The starting design is a 92-residue helical minibinder that lays its fourth and fifth helices against an HTH arsR-type domain-containing protein from Bacilli.

Target: MTIEQTLINDEQRVHIFKALADPTRLQILRTLRDSRTELNCGEVGERCEASKSNASYHFRTLREAGLILVRKEAQTKYIQIRQETFDQYLPGFLDTL

Starting design: SNPLKEEILNLFEEAKKEVTEERLDKLHSLIKELFEESPELFKEAMVQIGERNPEYKKEIAELPQLVTDPEDMLELFNDWIDLVFMEIKKNQ

Computed backbone of the complex, before any changes:
Amino acid sequence: MTIEQTLINDEQRVHIFKALADPTRLQILRTLRDSRTELNCGEVGERCEASKSNASYHFRTLREAGLILVRKEAQTKYIQIRQETFDQYLPGFLDTL
Amino acid sequence: SNPLKEEILNLFEEAKKEVTEERLDKLHSLIKELFEESPELFKEAMVQIGERNPEYKKEIAELPQLVTDPEDMLELFNDWIDLVFMEIKKNQ
């Protein structure tokens, strides 16, 4: 692995760790892990007892770190874990939540 | 007053009465257009939606506490809109 590839990977690791450093975002990930499928993001936000503005921020933070995928269909957004990110950067982490 | 901003404010109120994909798509499109004209006009529209809709005023005021970059704020506001109208549709 080149020095350039190591630095790129470390920048991504920092984004991931910053995104994981919040108990609400950990609960979102736990909810998505337990479902094993995509969920309606409104339902997930309600389960985490966040205001809609804070829920939107959490979903955006997780998405930008590559931890979830967002799919829009009509008026509804669905979210799911992006498994390959965890497999690559944090193998086994989801099982510890 | 800016006619695009007034169109956004009116469409937000119409969308609350009946949530449709067409109205939400148009709302997102007009907000992006207003932002492209002026991020400051976008911020004014955001505030005025809260003034006309007191039930949302506190949440809208939280958005600039969460992000400071105008493009981040546009994206966050649009995501917030999606959650609001998903809730309204669920309760209709």

The binder's helix 4 meets target Ser51 to Tyr57. Helix 5 sets hydrophobic side chains against target Cys41, Lys52 and Ser56, and acids against target Lys52, Arg60 and Lys77. Helix 2 reaches the target loop at Gln75. Every structure and outcome here comes from a predictive model, and binding was never measured.

Mutations are always in the binder. Each mutant is compared with the parent sequence, the best design so far.

## Mutant 1

E21K, D82L and E87D alter acids touching target Ala74/Gln75, Lys77 and Lys52, respectively. Predicted affinity is far lower. Asp87 keeps its salt bridge, but Lys21 only grazes the loop, and Leu82 trades its bridge for packing on target Cys41, Gln75 and Thr76. Losing acids near a basic surface may be the cost.

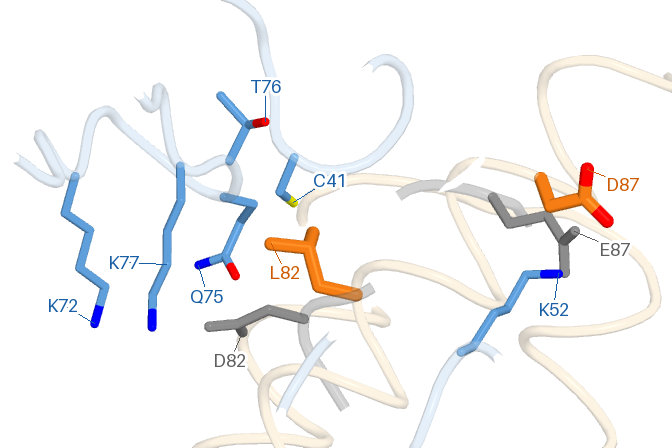
D82L and E87D near target Lys52 and Lys77, with old side chains gray, new ones orange and target residues blue. Dashes in these pictures mark polar contacts in a single prediction; some don't hold up in repeat predictions, and the text doesn't count them.

## Mutant 2

D79E lengthens a partner of target Lys77, L83E replaces a leucine against target Cys41, Lys52 and Ser56, and K89S alters a marginal contact. The calculation strongly disfavors this mutant. Glu79 adds a bridge to target Arg63, but Glu83 retains only Lys52. Partly burying a charge at position 83 is probably expensive.

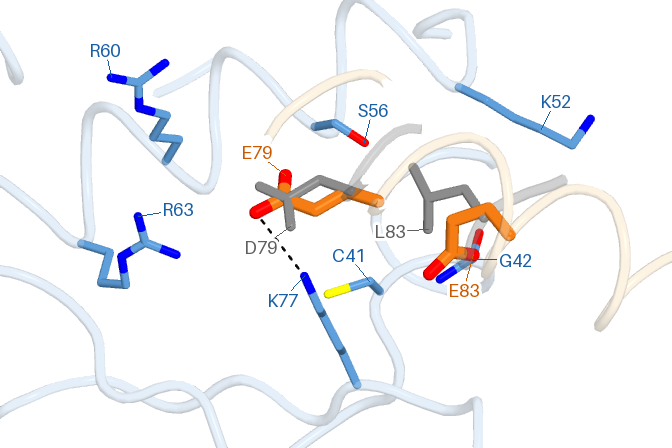
L83E and D79E near target Cys41, Lys52, Arg63 and Lys77.

## Mutant 3

E21D and E87N accompany E62R, which replaces a glutamate hydrogen-bonded to target Ser51, Ser53 and Asn54. The result is far inferior by the score. Of those bonds, Arg62 keeps only the one to Asn54, and Asn87 cannot form a salt bridge with target Lys52. Either loss could matter.

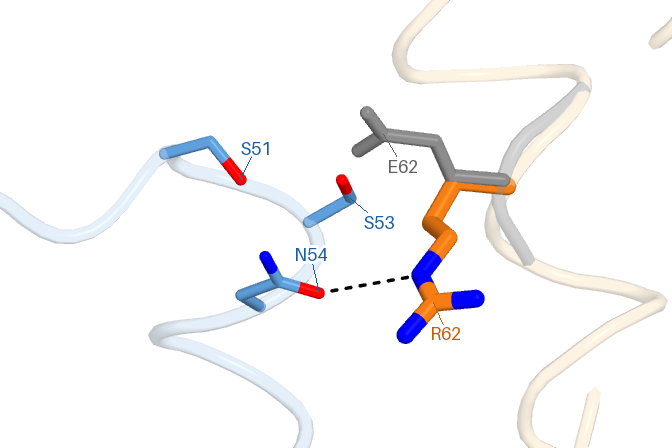
E62R beside target Ser51, Ser53 and Asn54.

## Mutant 4

V19H changes a peripheral loop residue, while E59H and V84W replace side chains that bond to the backbone of target Lys52 and pack against that lysine, respectively. The mutant is much less likely to bind, by the model. No reliable pose emerges, so contacts cannot identify the cause.

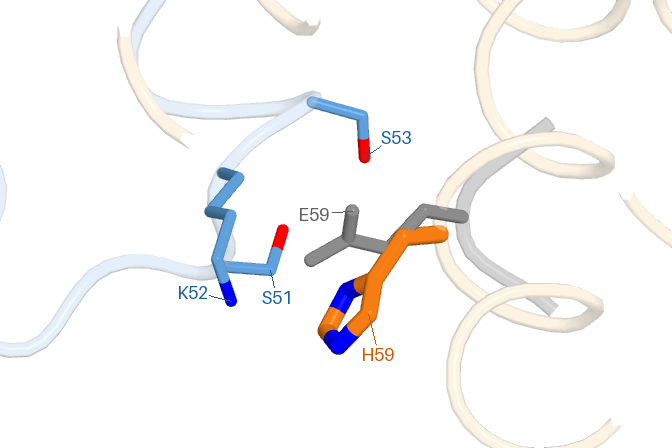
E59H beside target Ser51, Lys52 and Ser53.

## Mutant 5

D79L and D82W remove the acids paired with target Lys77, and L83H replaces the leucine against target Cys41. The predicted effect is strongly negative. The model cannot place the binder with confidence, though lost charge pairing and a polar residue at 83 are plausible causes.

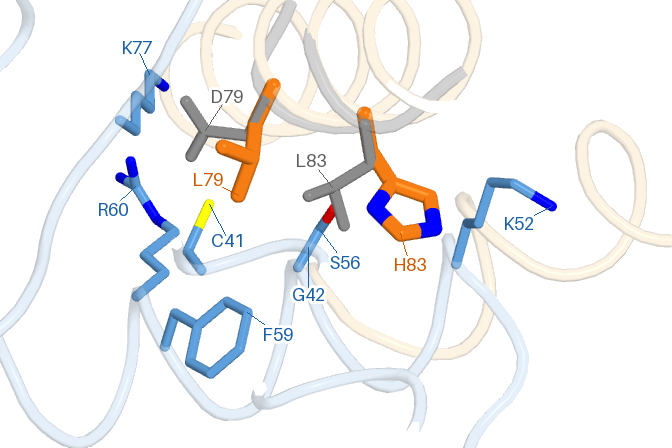
L83H and D79L overlaid on the parent's pose, near target Cys41, Phe59 and Lys77.

## Mutant 6

E21D and E87D shorten the acids at target Gln75 and Lys52, while M86D replaces a methionine against target Cys41 and Thr76. Predicted affinity is about unchanged, and the parent sequence stays. Asp21 and Asp86 hydrogen-bond to target Gln75 and Thr76, and Asp87 keeps its bridge. Polar contacts may offset the lost packing.

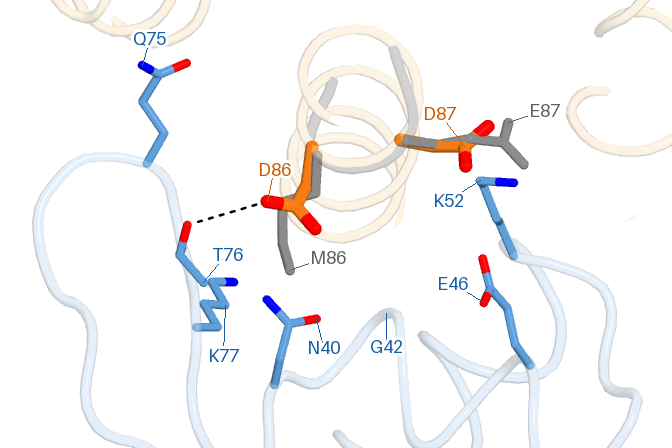
M86D and E87D near target Glu46, Lys52 and Thr76.

## Mutant 7

L4I and D69P change residues without stable target contacts, and M86F enlarges the one against target Cys41 and Thr76. This mutant is inferior by the score. Phe86 shifts to target Asn40, Gly42, Glu43 and Glu46, and binder Trp80 loses its backbone bond to target Ser56. Either that rearrangement or an effect on the binder's fold could be responsible.

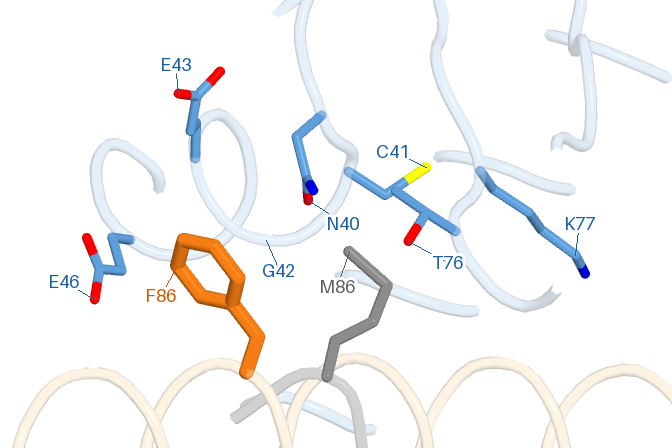
M86F near target Asn40, Gly42, Glu43 and Glu46.

## Mutant 8

D25G removes an acid grazing target Lys72, while E59R and E87H replace acids engaging target Lys52. Predicted affinity is much lower, with no dependable pose. A more positive binder presumably suits these lysines poorly, and glycine may loosen helix 2.

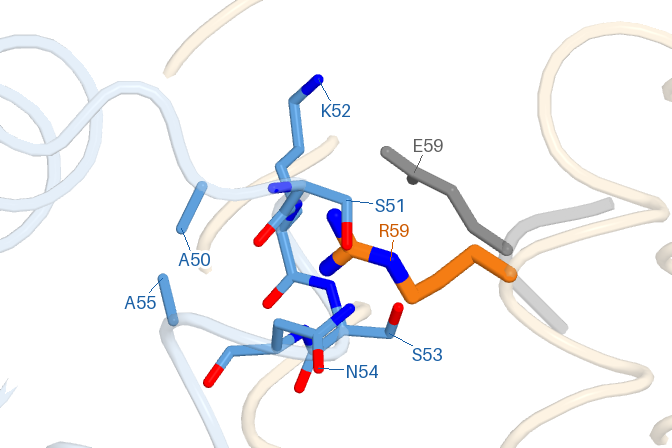
E59R overlaid on the parent's pose, near target Ser51, Lys52 and Ser53.

## Mutant 9

N78E changes a residue with no regular partner, and D82N neutralizes an acid paired with target Lys77. The calculation disfavors the pair. Asn82 bonds to the backbone of target Gln75, while Glu78 finds no partner, so the lost salt bridge seems to go uncompensated.

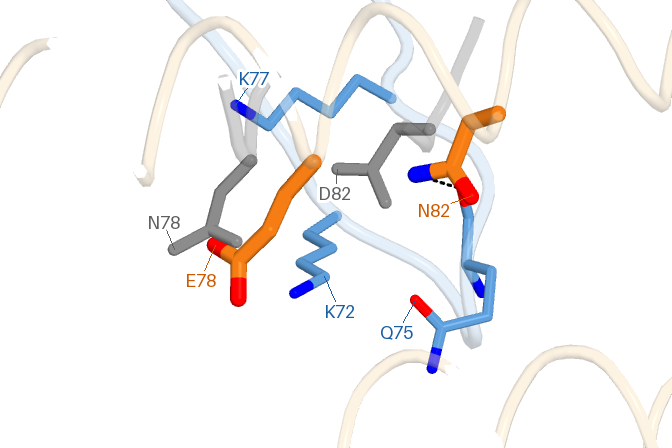
D82N and N78E near target Lys72, Gln75 and Lys77.

## Mutant 10

E21K, E62H and E87N replace the acids at target Gln75, Ser51/Ser53/Asn54 and Lys52. By the model, binding is far less likely. His62 bonds only to Asn54, Lys21 nearly leaves the loop, and the bridge from position 87 disappears. The resemblance to mutant 3 suggests that the acid at 62, 87 or both matters.

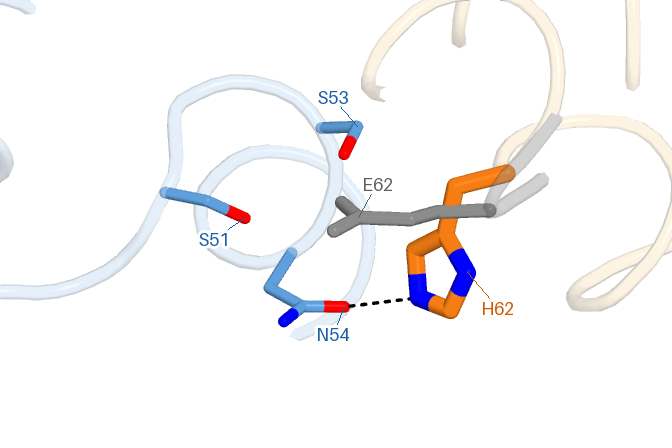
E62H beside target Ser51, Ser53 and Asn54.

## Mutant 11

E21K reverses the charge at target Ala74 and Gln75, K26E lies off the interface, and M86E replaces the packing on target Cys41 and Thr76. The predicted effect is negative. Glu86 bonds to target Asn40 and the Gly42 backbone, but Lys21 merely brushes Gln75. Weakened loop contact is a suspect, although E21K is never tested alone.

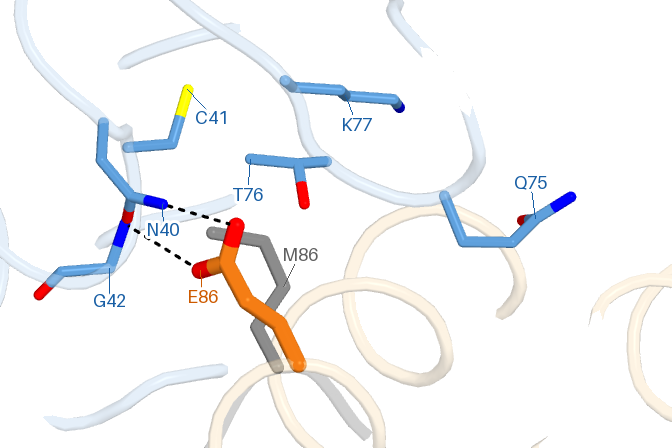
M86E near target Asn40, Cys41 and Gly42.

## Mutant 12

L66Q replaces a leucine on target Tyr57, D72G removes the acid paired with target Arg60, and E87D shortens the partner of target Lys52. The mutant is far inferior by the score. Gln66 still touches Tyr57 and bonds to target Asn54, but Gly72 hardly reaches Arg60. Since mutant 6 tolerates E87D, the lost Arg60 bridge or the more polar position 66 is the likelier cause.

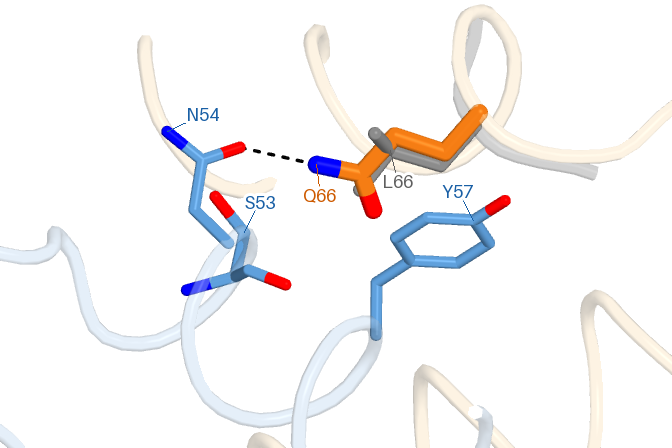
L66Q near target Ser53, Asn54 and Tyr57.

## Mutant 13

D79F and D82N replace both acids bridging to target Lys77. The calculation strongly disfavors this combination and yields no trustworthy pose. Leaving that lysine without a countercharge may contribute, as in mutant 5.

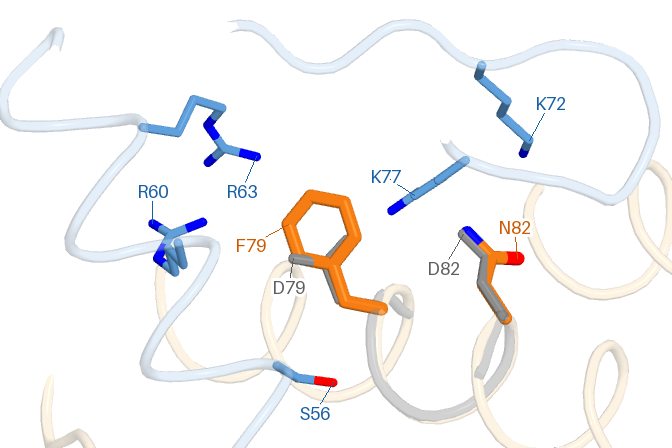
D79F and D82N overlaid on the parent's pose, near target Ser56, Arg60 and Lys77.

## Mutant 14

E59T shortens the residue on target Ser51 and Lys52, and L66M alters the contact with target Tyr57. Predicted affinity is far lower. Met66 spreads onto target Ser53 and Asn54, but Thr59 exchanges its old contacts for a backbone bond to Ser53, and binder Glu62 loses Asn54. Disturbing this polar network probably outweighs the added packing.

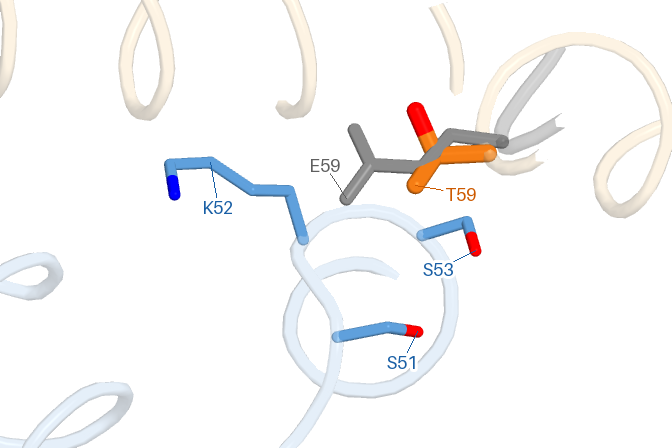
E59T beside target Ser51, Lys52 and Ser53.

## Mutant 15

The parent sequence is still the starting design. S29D changes a noncontacting residue, D79F replaces a partner of target Lys77, and M86Y replaces the methionine on target Cys41 and Thr76. This mutant is superior by the score and becomes the parent sequence.

Phe79 packs against target Ser56, Phe59, Arg60, Val70 and Lys77, while Tyr86 covers target Asn40, Gly42, Glu43 and Glu46. Asp29 makes no lasting contact. The phenylalanine plausibly fills a hydrophobic patch while Asp82, absent in mutant 13, still pairs with the lysine. No single mutation can be credited, however.

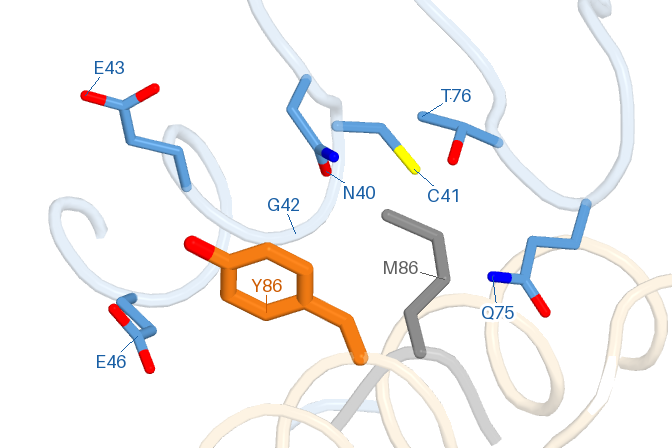
M86Y near target Asn40, Gly42, Glu43 and Glu46.

## Mutant 16

N78E changes a residue now grazing target Lys77, and L83M replaces the leucine on target Cys41, Lys52 and Phe59. The predicted effect is positive, and both mutations are carried forward. Met83 keeps those neighbors and adds target Ala55 and Ser56, while Glu78 stays marginal. The flexible methionine may fit this recess better while remaining nonpolar, unlike glutamate or histidine.

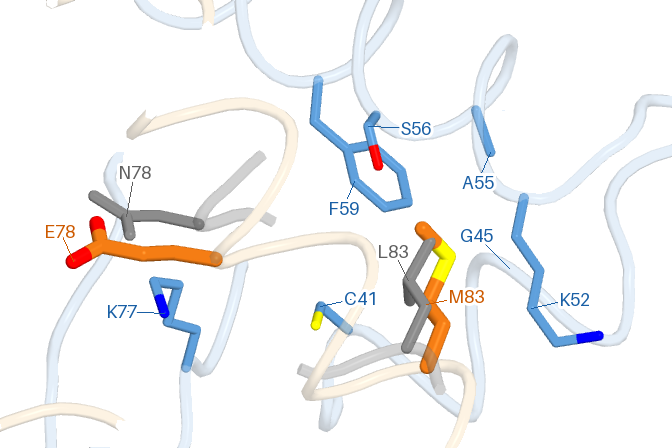
L83M and N78E near target Cys41, Ala55, Phe59 and Lys77.

## Mutant 17

L63H and L66Y replace leucines on target Ser53, the latter also on Tyr57. F79I removes the ring against target Cys41, Ser56, Phe59, Val70 and Lys77. The mutant is much less likely to bind, by the model, and is dropped. Without a reliable pose, poorer shape matching is only a guess.

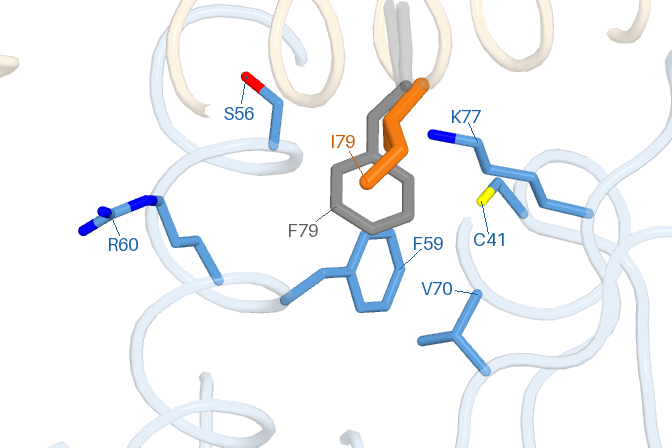
F79I near target Cys41, Phe59, Val70 and Lys77.

## Mutant 18

N2G lies away from the interface, H28I changes a contact with target Gln75, and D82N neutralizes the acid bridging to target Lys77. The calculation favors this mutant, which becomes the parent sequence.

Ile28 stays on Gln75, Asn82 bonds to the backbones of target Gln75 and Lys77, and binder Glu78 takes over the salt bridge. That handover may explain the contrast with mutant 13, which lacks Glu78, and mutant 9, where Glu78 does not engage.

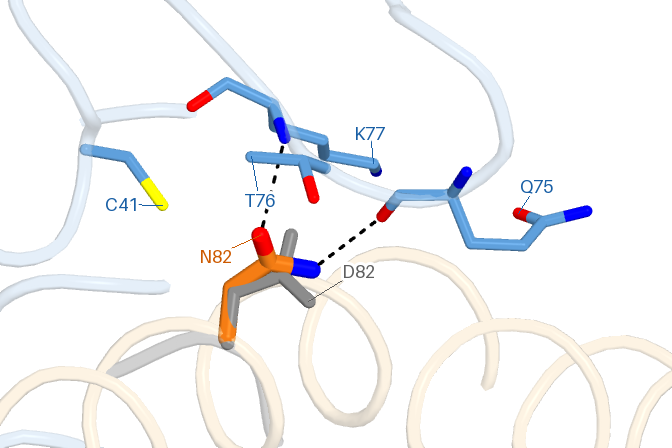
D82N near target Cys41, Gln75, Thr76 and Lys77.

## What the target wants

Mutant 18 is the best design overall and is far superior to the start by the score, with a confidently predicted interface. It carries N2G, H28I, S29D, N78E, D79F, D82N, L83M and M86Y.

Final design: SGPLKEEILNLFEEAKKEVTEERLDKLIDLIKELFEESPELFKEAMVQIGERNPEYKKEIAELPQLVTDPEDMLELFEFWINMVFYEIKKNQ

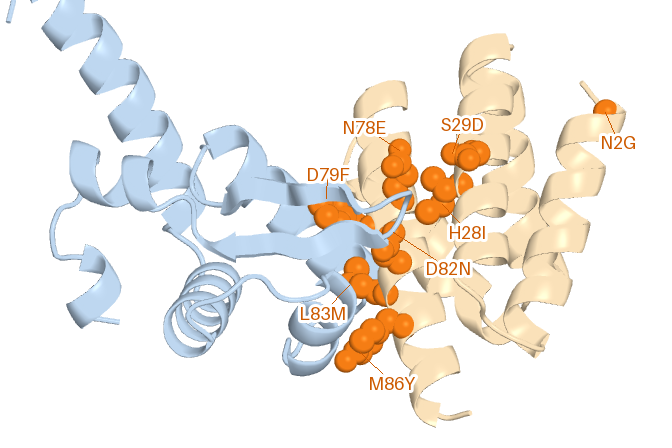
The final complex, with the target pale blue, the binder pale orange and side chains that differ from the start as orange spheres.

The predictions favor a hydrophobic center on the binder's helix 5: an aromatic ring at 79 and a flexible nonpolar chain at 83 against target Cys41 and Phe59, flanked by binder Leu76, Trp80 and Val84. Position 86 appears more permissive, with tyrosine in the best design.

Around that center, they favor binder acids at 72 for target Arg60, at 87 for target Lys52, and at 78 or 82 for target Lys77. Asparagine at 82 suits the target backbone when another acid engages the lysine. On helix 4, they favor keeping Glu59 and Glu62 for hydrogen bonds around target Ser51 to Ser53, and Leu63 and Leu66 for packing.

The model disfavors combinations that put polar residues at 83, replace interface acids with bases, or leave target Lys77 unpaired. Because every mutant combines mutations, each positional preference remains an inference.